The starting design is a 93-residue minibinder that lays its first two helices against a largely helical surface of its target, a DUF2513 domain-containing protein from Bacillus.

Starting binder: NNLSPKQQRERYERILKENIKVLDETIKEAVSILPSWSAEDLEILFEILIDFAMRVIARENTGGILSKEQLKEMWRKLKKRAVETIEKIFANQ

Target: MDIIRKILIKLEEDESPAHWKSLNIEGVDDTLVSYHIKILYEAGMIEGKDKQLDQYFWWEARNLTNQGHDLLDSLRNDTVYKKMKQHLGEKISQVPLSEILNLGTKLTNQWLTNIFG

A model of the two together, with the target as the first chain:
């Protein structure tokens, strides 16, 4: 979640949202950054693409989607974010992050269907 | 929608009931895939997930299917329900 939050912040702050770009996050391996871009794209949070480099796993990002902004806003709640860092910091790294995002998107999509049909 | 105030309340209550059912099912799934997580860990997770979902819903509610007051109440009730469901599951273990 901390890496996700940092990616979302970088894209929100980006002055060139129409460009495909590689992201660098201090202290985070490039392969791990590409993995987070891939799962955020698959969850519908960002526009992302595989650079399609033979033998290399490399993903670029372009911009937040509307749901990406909503996810970032939910992670900005200072009380909840502090609880998350204090309680979940080590545990979140031990869990498939894609499964947590899938729970969130599945919940959201089913609720949207219940409300808007 | 040109529903009467009574019909609008009935629609809200039906939606809330269905959203609670989905929430309970999603919590059970989370317990299954996160078996080492405590009740408090799941409560923190679901606070984030519900906040995300309700922000998306608020953005999509341009037609006024739910009033602002109904959205705020639904948001509060779903957060409260998540805690109740999680604690009930862990009390039965």
């Amino acid at each position: 979640m901390d890496i996700i939050r940092k990616i979302l912040i970088k894209l929100e702050e980006d002055e060139s949202p129409a460009h495909w770009k590689s992201l660098n996050i201090e202290g985070v391996d490039d392969t791990l950054v590409s993995y987070h871009i891939k799962i955020l794209y698959e969850a519908g949070m960002i526009e992302g693409k595989d650079k399609q480099l033979d033998q290399y796993f490399w993903w670029e990002a372009r911009n937040l989607t509307n749901q990406g902004h909503d996810l970032l806003d939910s992670l900005r709640n200072d009380t909840v974010y502090k609880k998350m860092k204090q309680h979940l910091g080590e545990k979140i790294s031990q869990v498939p992050l894609s499964e947590i995002l899938n729970l969130g998107t599945k919940l959201t999509n089913q609720w949207l269907t219940n409300i808007f049909g | 929608n040109n529903l009467s105030p009574k019909q609008q309340r009935e629609r809200y209550e039906r939606i809330l009931k269905e959203n609670i059912k989905v929430l309970d099912e999603t919590i059970k799934e989370a317990v299954s895939i996160l078996p080492s997580w405590s009740a408090e860990d799941l409560e923190i997770l679901f606070e984030i997930l519900i906040d995300f979902a309700m922000r998306v819903i608020a953005r999509e509610n341009t037609g006024g299917i739910l009033s602002k007051e109904q959205l705020k109440e639904m948001w509060r009730k779903l957060k409260k329900r998540a805690v109740e469901t999680i604690e009930k599951i862990f009390a039965n273990q």

The binder's helix 1 runs along target Leu103, Leu107 and Trp111, and the following loop sets binder Trp37 against target Leu88 and Ile92. Helix 2 supplies the broadest contact, with nonpolar packing flanked by salt bridges to target Lys91 and Asp70. All structures and binding effects described here are computed, not measured.

In round 1, with the starting design as the current lead, Glu18→Lys plus Leu49→Tyr keeps predicted affinity at baseline. Lys18, on helix 1, settles against target Asn114, which the glutamate only grazed. On helix 2, Tyr49 keeps leucine's contact with target Gly104, reaches Leu103 and hydrogen-bonds to the Ile100 backbone. The added contacts bring no net benefit, and neither change is kept.

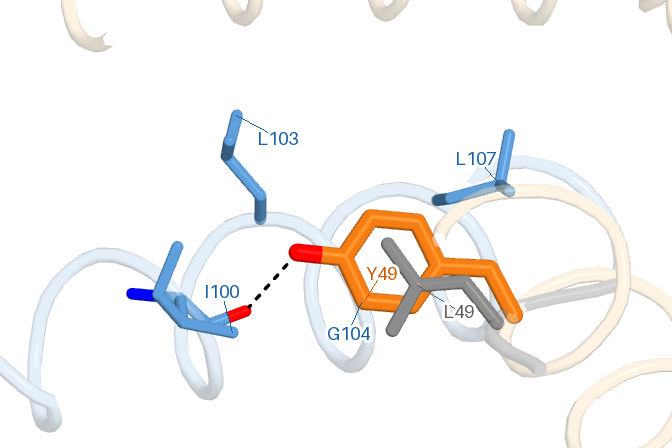
Leu49→Tyr beside target Ile100, Leu103 and Gly104, with the old side chain gray, the new one orange and target residues blue. These views use one predicted model apiece and draw its polar contacts as dashes; the text goes by what most predictions agree on, which may be fewer bonds.

Round 2's variant, Leu49→Phe, is predicted to be affinity-preserving. The ring spreads from target Gly104 onto Ile100 and Leu103. Glycine's lack of a side chain probably leaves room for either aromatic residue, but filling that room is not enough to displace the current lead.

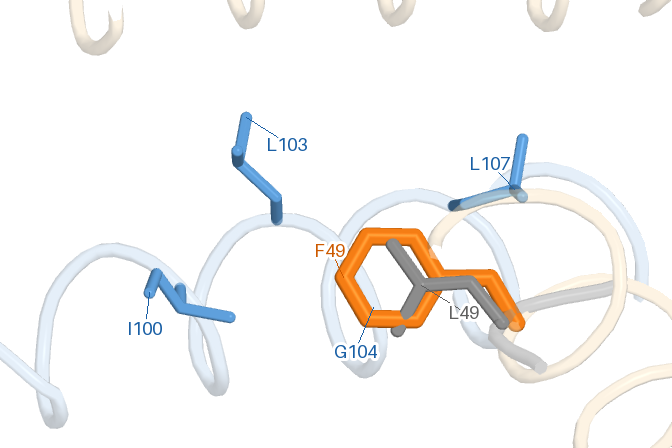
Leu49→Phe with target Ile100, Leu103 and Gly104.

In round 3, Asn19→Tyr with Ile57→Trp renders the binder less potent in predicted binding. Asn19, on helix 1, hydrogen-bonds to target Trp111 and Asn114, whereas tyrosine finds no stable partner. Ile57, on helix 2, nestles among target Trp111, Leu112, Ile115 and Phe116, whereas tryptophan retains only Leu112. Both replacements may be too bulky, though their effects cannot be separated.

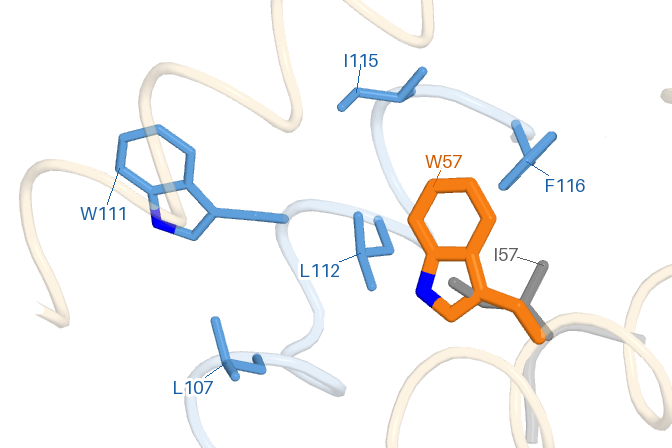
Ile57→Trp near target Trp111, Leu112, Ile115 and Phe116.

Against the current lead, round 4's Ile44→Val leaves computed affinity at baseline. The smaller helix 2 residue still meets target Met84, His87 and Leu88 and adds Lys83, which also pairs with binder Glu47. Either branched side chain seems to serve, and isoleucine stays.

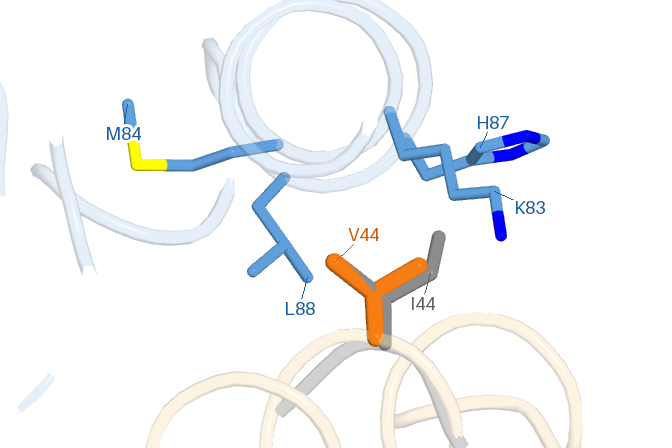
Ile44→Val with target Lys83, Met84, His87 and Leu88.

Round 5 combines Asn19→Ala and Thr26→Ile on helix 1, a variant modelled as affinity-preserving. Ala19 gives up the hydrogen bond to target Asn114 but, unlike tyrosine, retains the packing and backbone hydrogen bond with Trp111. Ile26 adds target Lys106 to threonine's partners, Leu103 and Leu107. The lost bond may be dispensable or offset by the new packing. Neither change is adopted.

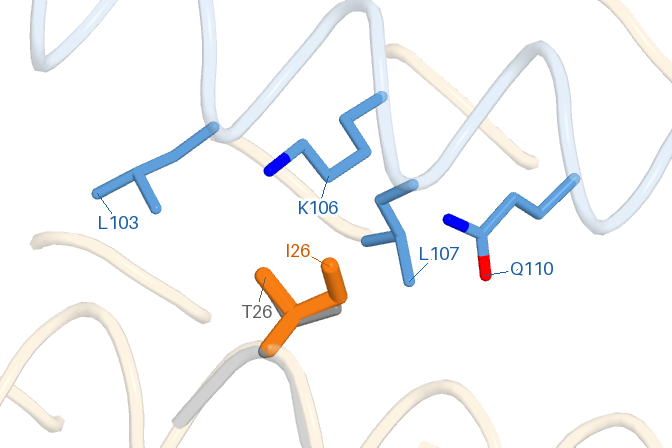
Thr26→Ile beside target Leu103, Lys106 and Leu107.

In round 6, Glu29→Met with Glu40→Pro is expected to render binding neither more nor less potent. Met29, on helix 1, still rests on target Leu103 but loses the salt bridge to Lys106. Pro40, early in helix 2, lets go of target His87. These peripheral contacts appear to contribute little, and the current lead stands.

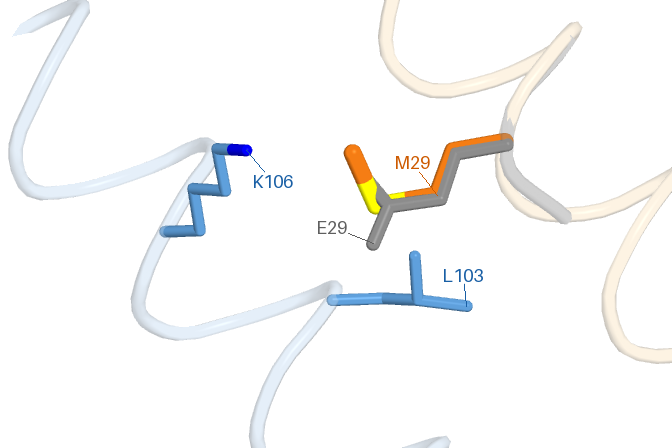
Glu29→Met with target Leu103 and Lys106.

Relative to the current lead, Arg55→Lys in round 7 lowers predicted affinity. From helix 2, arginine lies against target Asp70, Asp73 and Ser74, while lysine merely brushes Ser74. Both are positive, so this acidic patch probably favors arginine's reach and flat guanidinium group over charge alone.

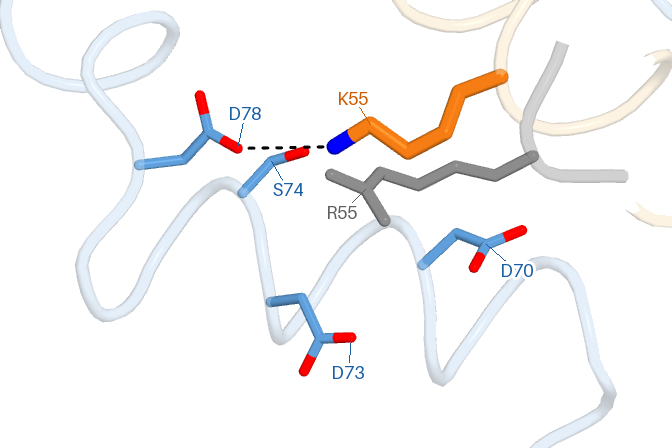
Arg55→Lys near target Asp70, Asp73 and Ser74.

Round 8's variant, Asn61→Tyr, is computed to be affinity-lowering. In the loop after helix 2, tyrosine adds target Ile115 to the existing contact with Phe116. However, binder Val56 and Glu60 lose target Leu112, and binder Trp37 loses target Ile100. Accommodating the ring may disturb more useful packing.

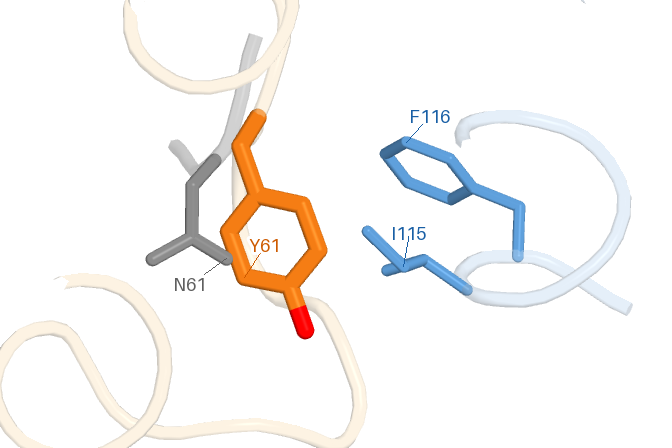
Asn61→Tyr beside target Ile115 and Phe116.

In round 9, Leu42→Ile with Leu49→Phe renders the binder more potent in predicted binding, and both changes enter the current lead. Phe49 again extends from target Gly104 to Ile100 and Leu103, while binder Asp51 gains a hydrogen bond to target Ser74. Position 42, also on helix 2, has no lasting target contact in either form. Since Phe49 alone was neutral, Ile42 may help seat the helix, although the contacts do not show how.

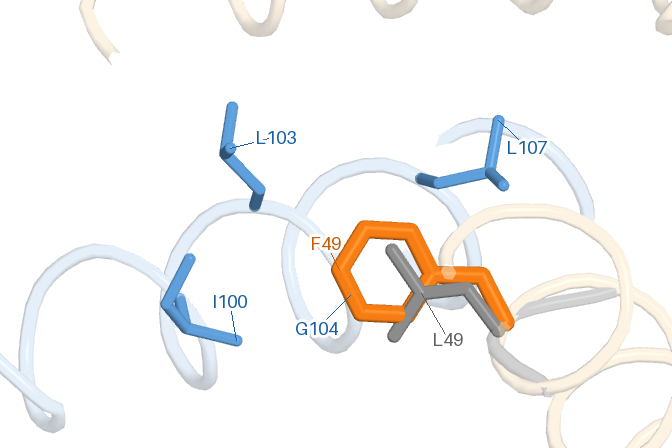
Leu49→Phe with target Ile100, Leu103, Gly104 and Leu107.

With this new baseline, round 10's Asp41→Trp lowers computed affinity. Aspartate, early in helix 2, touches target Leu88 and forms a salt bridge with Lys91. Tryptophan meets target His87 instead, and binder Trp37 also loses both of aspartate's partners. The small acid seems to help hold this corner together.

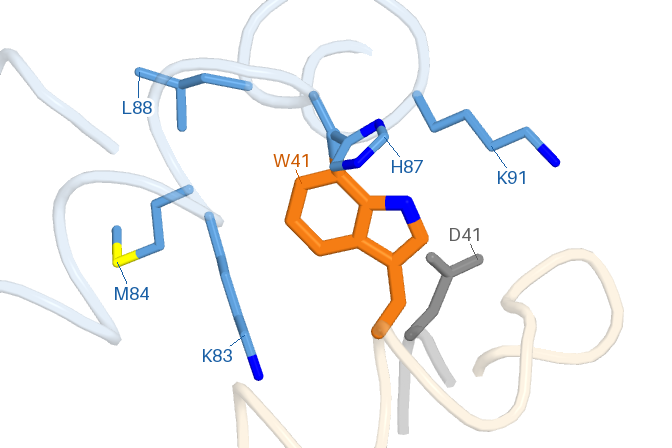
Asp41→Trp near target His87, Leu88 and Lys91.

Round 11's variant, Val22→Gln with Ile48→Asn, is predicted to be affinity-lowering. Gln22, on helix 1, keeps target Gln110 and Trp111 and adds a hydrogen bond to Asn114. Asn48, on helix 2, keeps target Val80 but loses Met84 and a backbone hydrogen bond with Ser74. A polar amide on a nonpolar patch is a plausible cost, but neither change is tested alone.

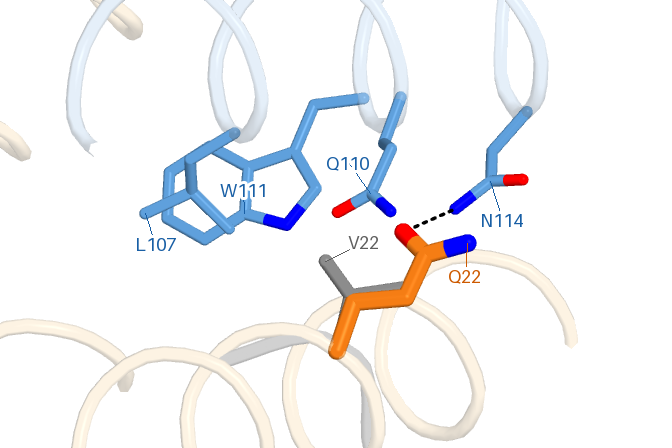
Val22→Gln near target Gln110, Trp111 and Asn114, with the old binder overlaid on the new pose.

In round 12, Arg55→Tyr makes the binder less potent in modelled binding. Tyrosine abandons target Asp70 and Asp73 without finding another partner. Nearby, binder Asp51 loses its bond to target Ser74, and binder Phe52 loses target Met45 and Gln67. A neutral ring apparently cannot stand in for guanidinium here.

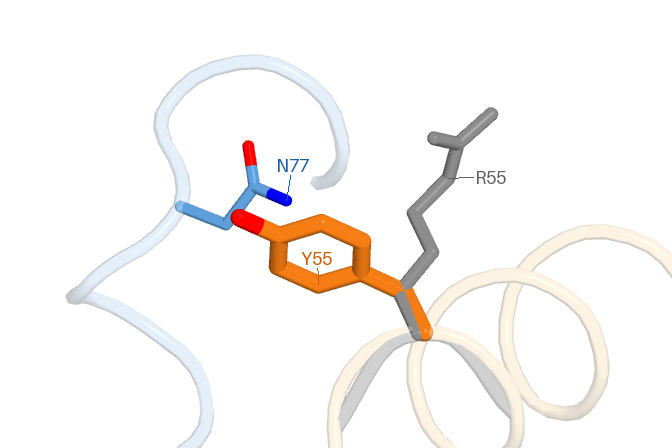
Arg55→Tyr and target Asn77, with the old binder overlaid on the new pose.

Compared with the current lead, Leu23→Phe in round 13 raises predicted affinity and is carried forward. At this helix 1 site, leucine touches only target Trp111, while phenylalanine also reaches Leu107. The broader ring probably covers this hydrophobic surface better, even though binder Ile50 and Met54 lose touch with target Trp111.

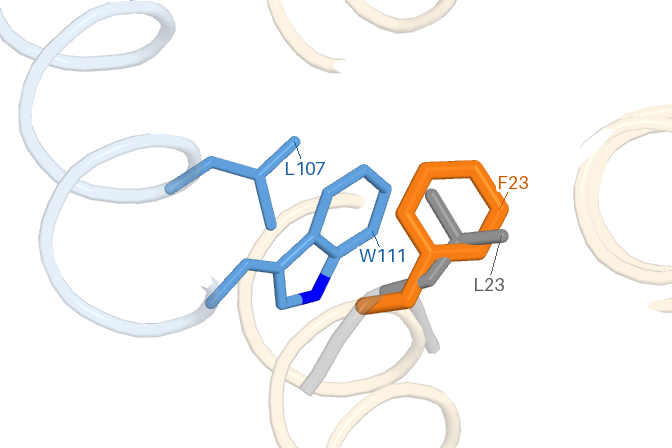
Leu23→Phe beside target Leu107 and Trp111.

Round 14's variant, Ser36→Gln, is modelled as affinity-preserving and is not retained. Serine, in the loop after helix 1, only skims target Lys91, and glutamine makes no persistent contact, so little appears to be at stake.

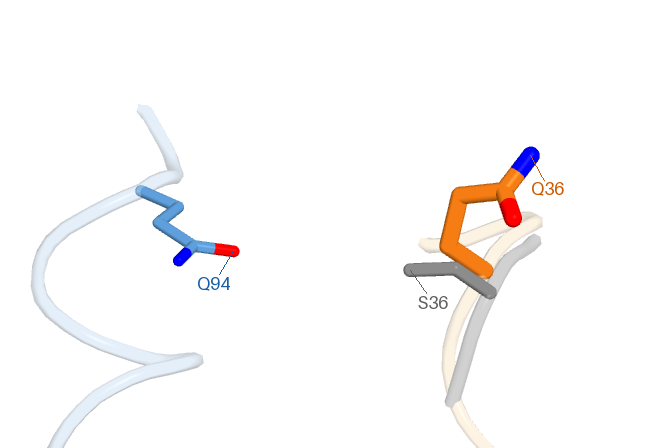
Ser36→Gln with target Gln94.

In round 15, Glu18→Met with Phe52→Glu is expected to render binding less potent. Met18 makes fuller contact with target Asn114, as lysine did. Phe52, midway along helix 2, sits among target Met45, Gln67, Asp70, Leu71 and Thr108, but glutamate lies instead against Thr79, Val80 and Lys83. Its salt bridge to that lysine probably cannot repay the lost aromatic packing, although the pairing leaves the cause uncertain.

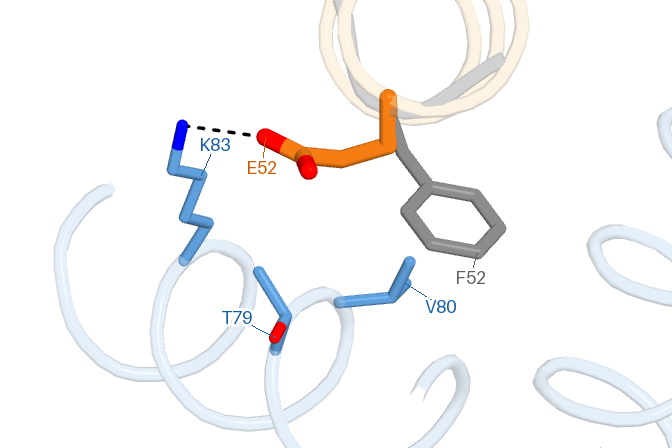
Phe52→Glu near target Thr79, Val80 and Lys83, with the old binder overlaid on the new pose.

Against the current lead, round 16's Arg55→Tyr plus Val56→Thr sharply lowers predicted affinity. Tyr55 leaves target Asp70, Asp73 and Ser74 and scarcely reaches Ile39. Valine packs against target Gln67, Asp70, Thr108 and Leu112, but the similarly sized, more polar threonine holds none of them. The whole binder shifts, breaking the backbone hydrogen bond between its Asn19 and target Trp111. Tyr55 alone cost less in an earlier lead, suggesting that Thr56 compounds the damage.

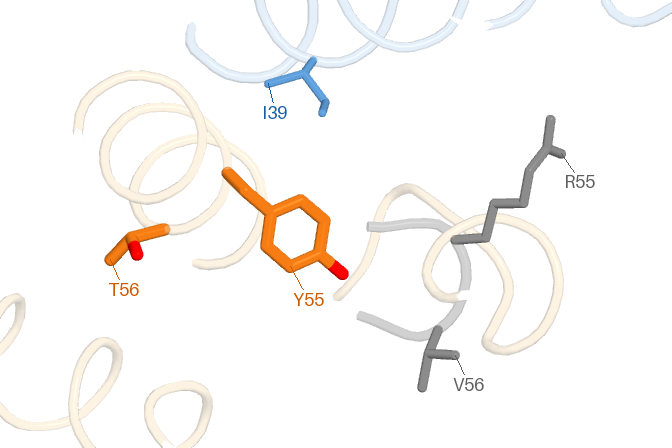
Val56→Thr and Arg55→Tyr with target Ile39, the old binder overlaid on the new pose.

Round 17's variant, Glu47→Trp, is computed to be affinity-lowering. This helix 2 glutamate touches target Val80 and forms a salt bridge with Lys83, whereas tryptophan simply leans on the lysine. Complementary charge seems more valuable here than bulk.

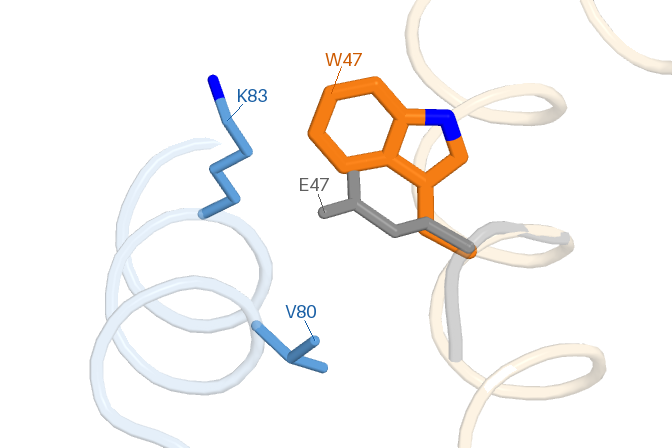
Glu47→Trp beside target Val80 and Lys83.

In round 18, Ile48→Phe renders the binder more potent in predicted binding and is kept. The ring retains target Val80 and Met84 and extends to Met1, Leu71, Ser74 and Leu75, while binder Asp51 gains a hydrogen bond to target Asn77. Phenylalanine appears to fill a mostly nonpolar pocket that isoleucine only partly occupies.

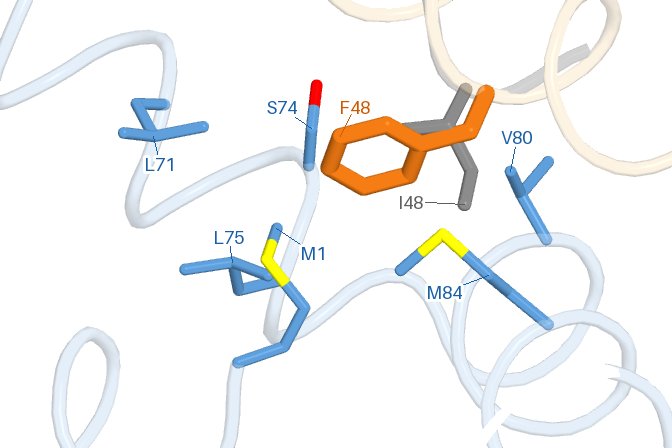
Ile48→Phe among target Met1, Leu71, Ser74, Leu75, Val80 and Met84.

The best design overall carries Leu23→Phe, Leu42→Ile, Ile48→Phe and Leu49→Phe. It is predicted to bind far better than the start, with a confidently modelled interface.

Final binder: NNLSPKQQRERYERILKENIKVFDETIKEAVSILPSWSAEDIEILFEFFIDFAMRVIARENTGGILSKEQLKEMWRKLKKRAVETIEKIFANQ

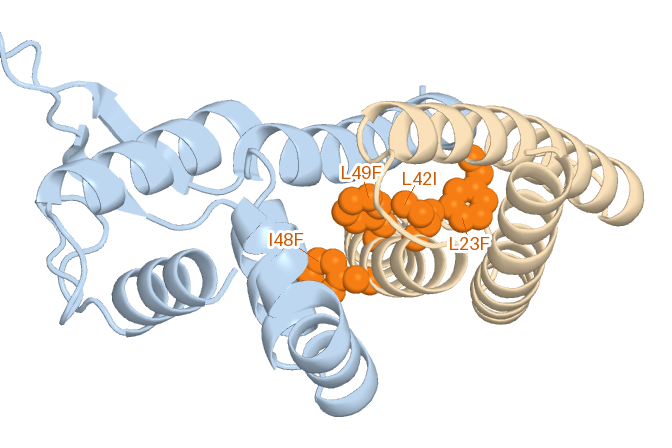
The final complex, with the target pale blue, the binder pale orange and side chains that differ from the start as orange spheres.

For this target, the predictions favor an aromatic center: binder Phe48 and Phe52 around target Leu71, binder Phe23 on target Leu107 and Trp111, and binder Phe49, accompanied by Ile42, over target Gly104. Compact nonpolar residues at binder positions 56 and 57 appear to suit the surface around target Leu112, although that evidence, like that for Phe52, comes from paired changes.

Around this center, the predictions favor binder Arg55 against target Asp70 and Asp73, and acids at binder positions 41 and 47 opposite target Lys91 and Lys83. They disfavor replacing those charges with rings, swapping the arginine for lysine, placing tyrosine at binder position 61 and, less certainly, putting polar groups into the hydrophobic center. Added bulk fares best where it reaches nonpolar target surface and leaves the flanking charge pairs intact.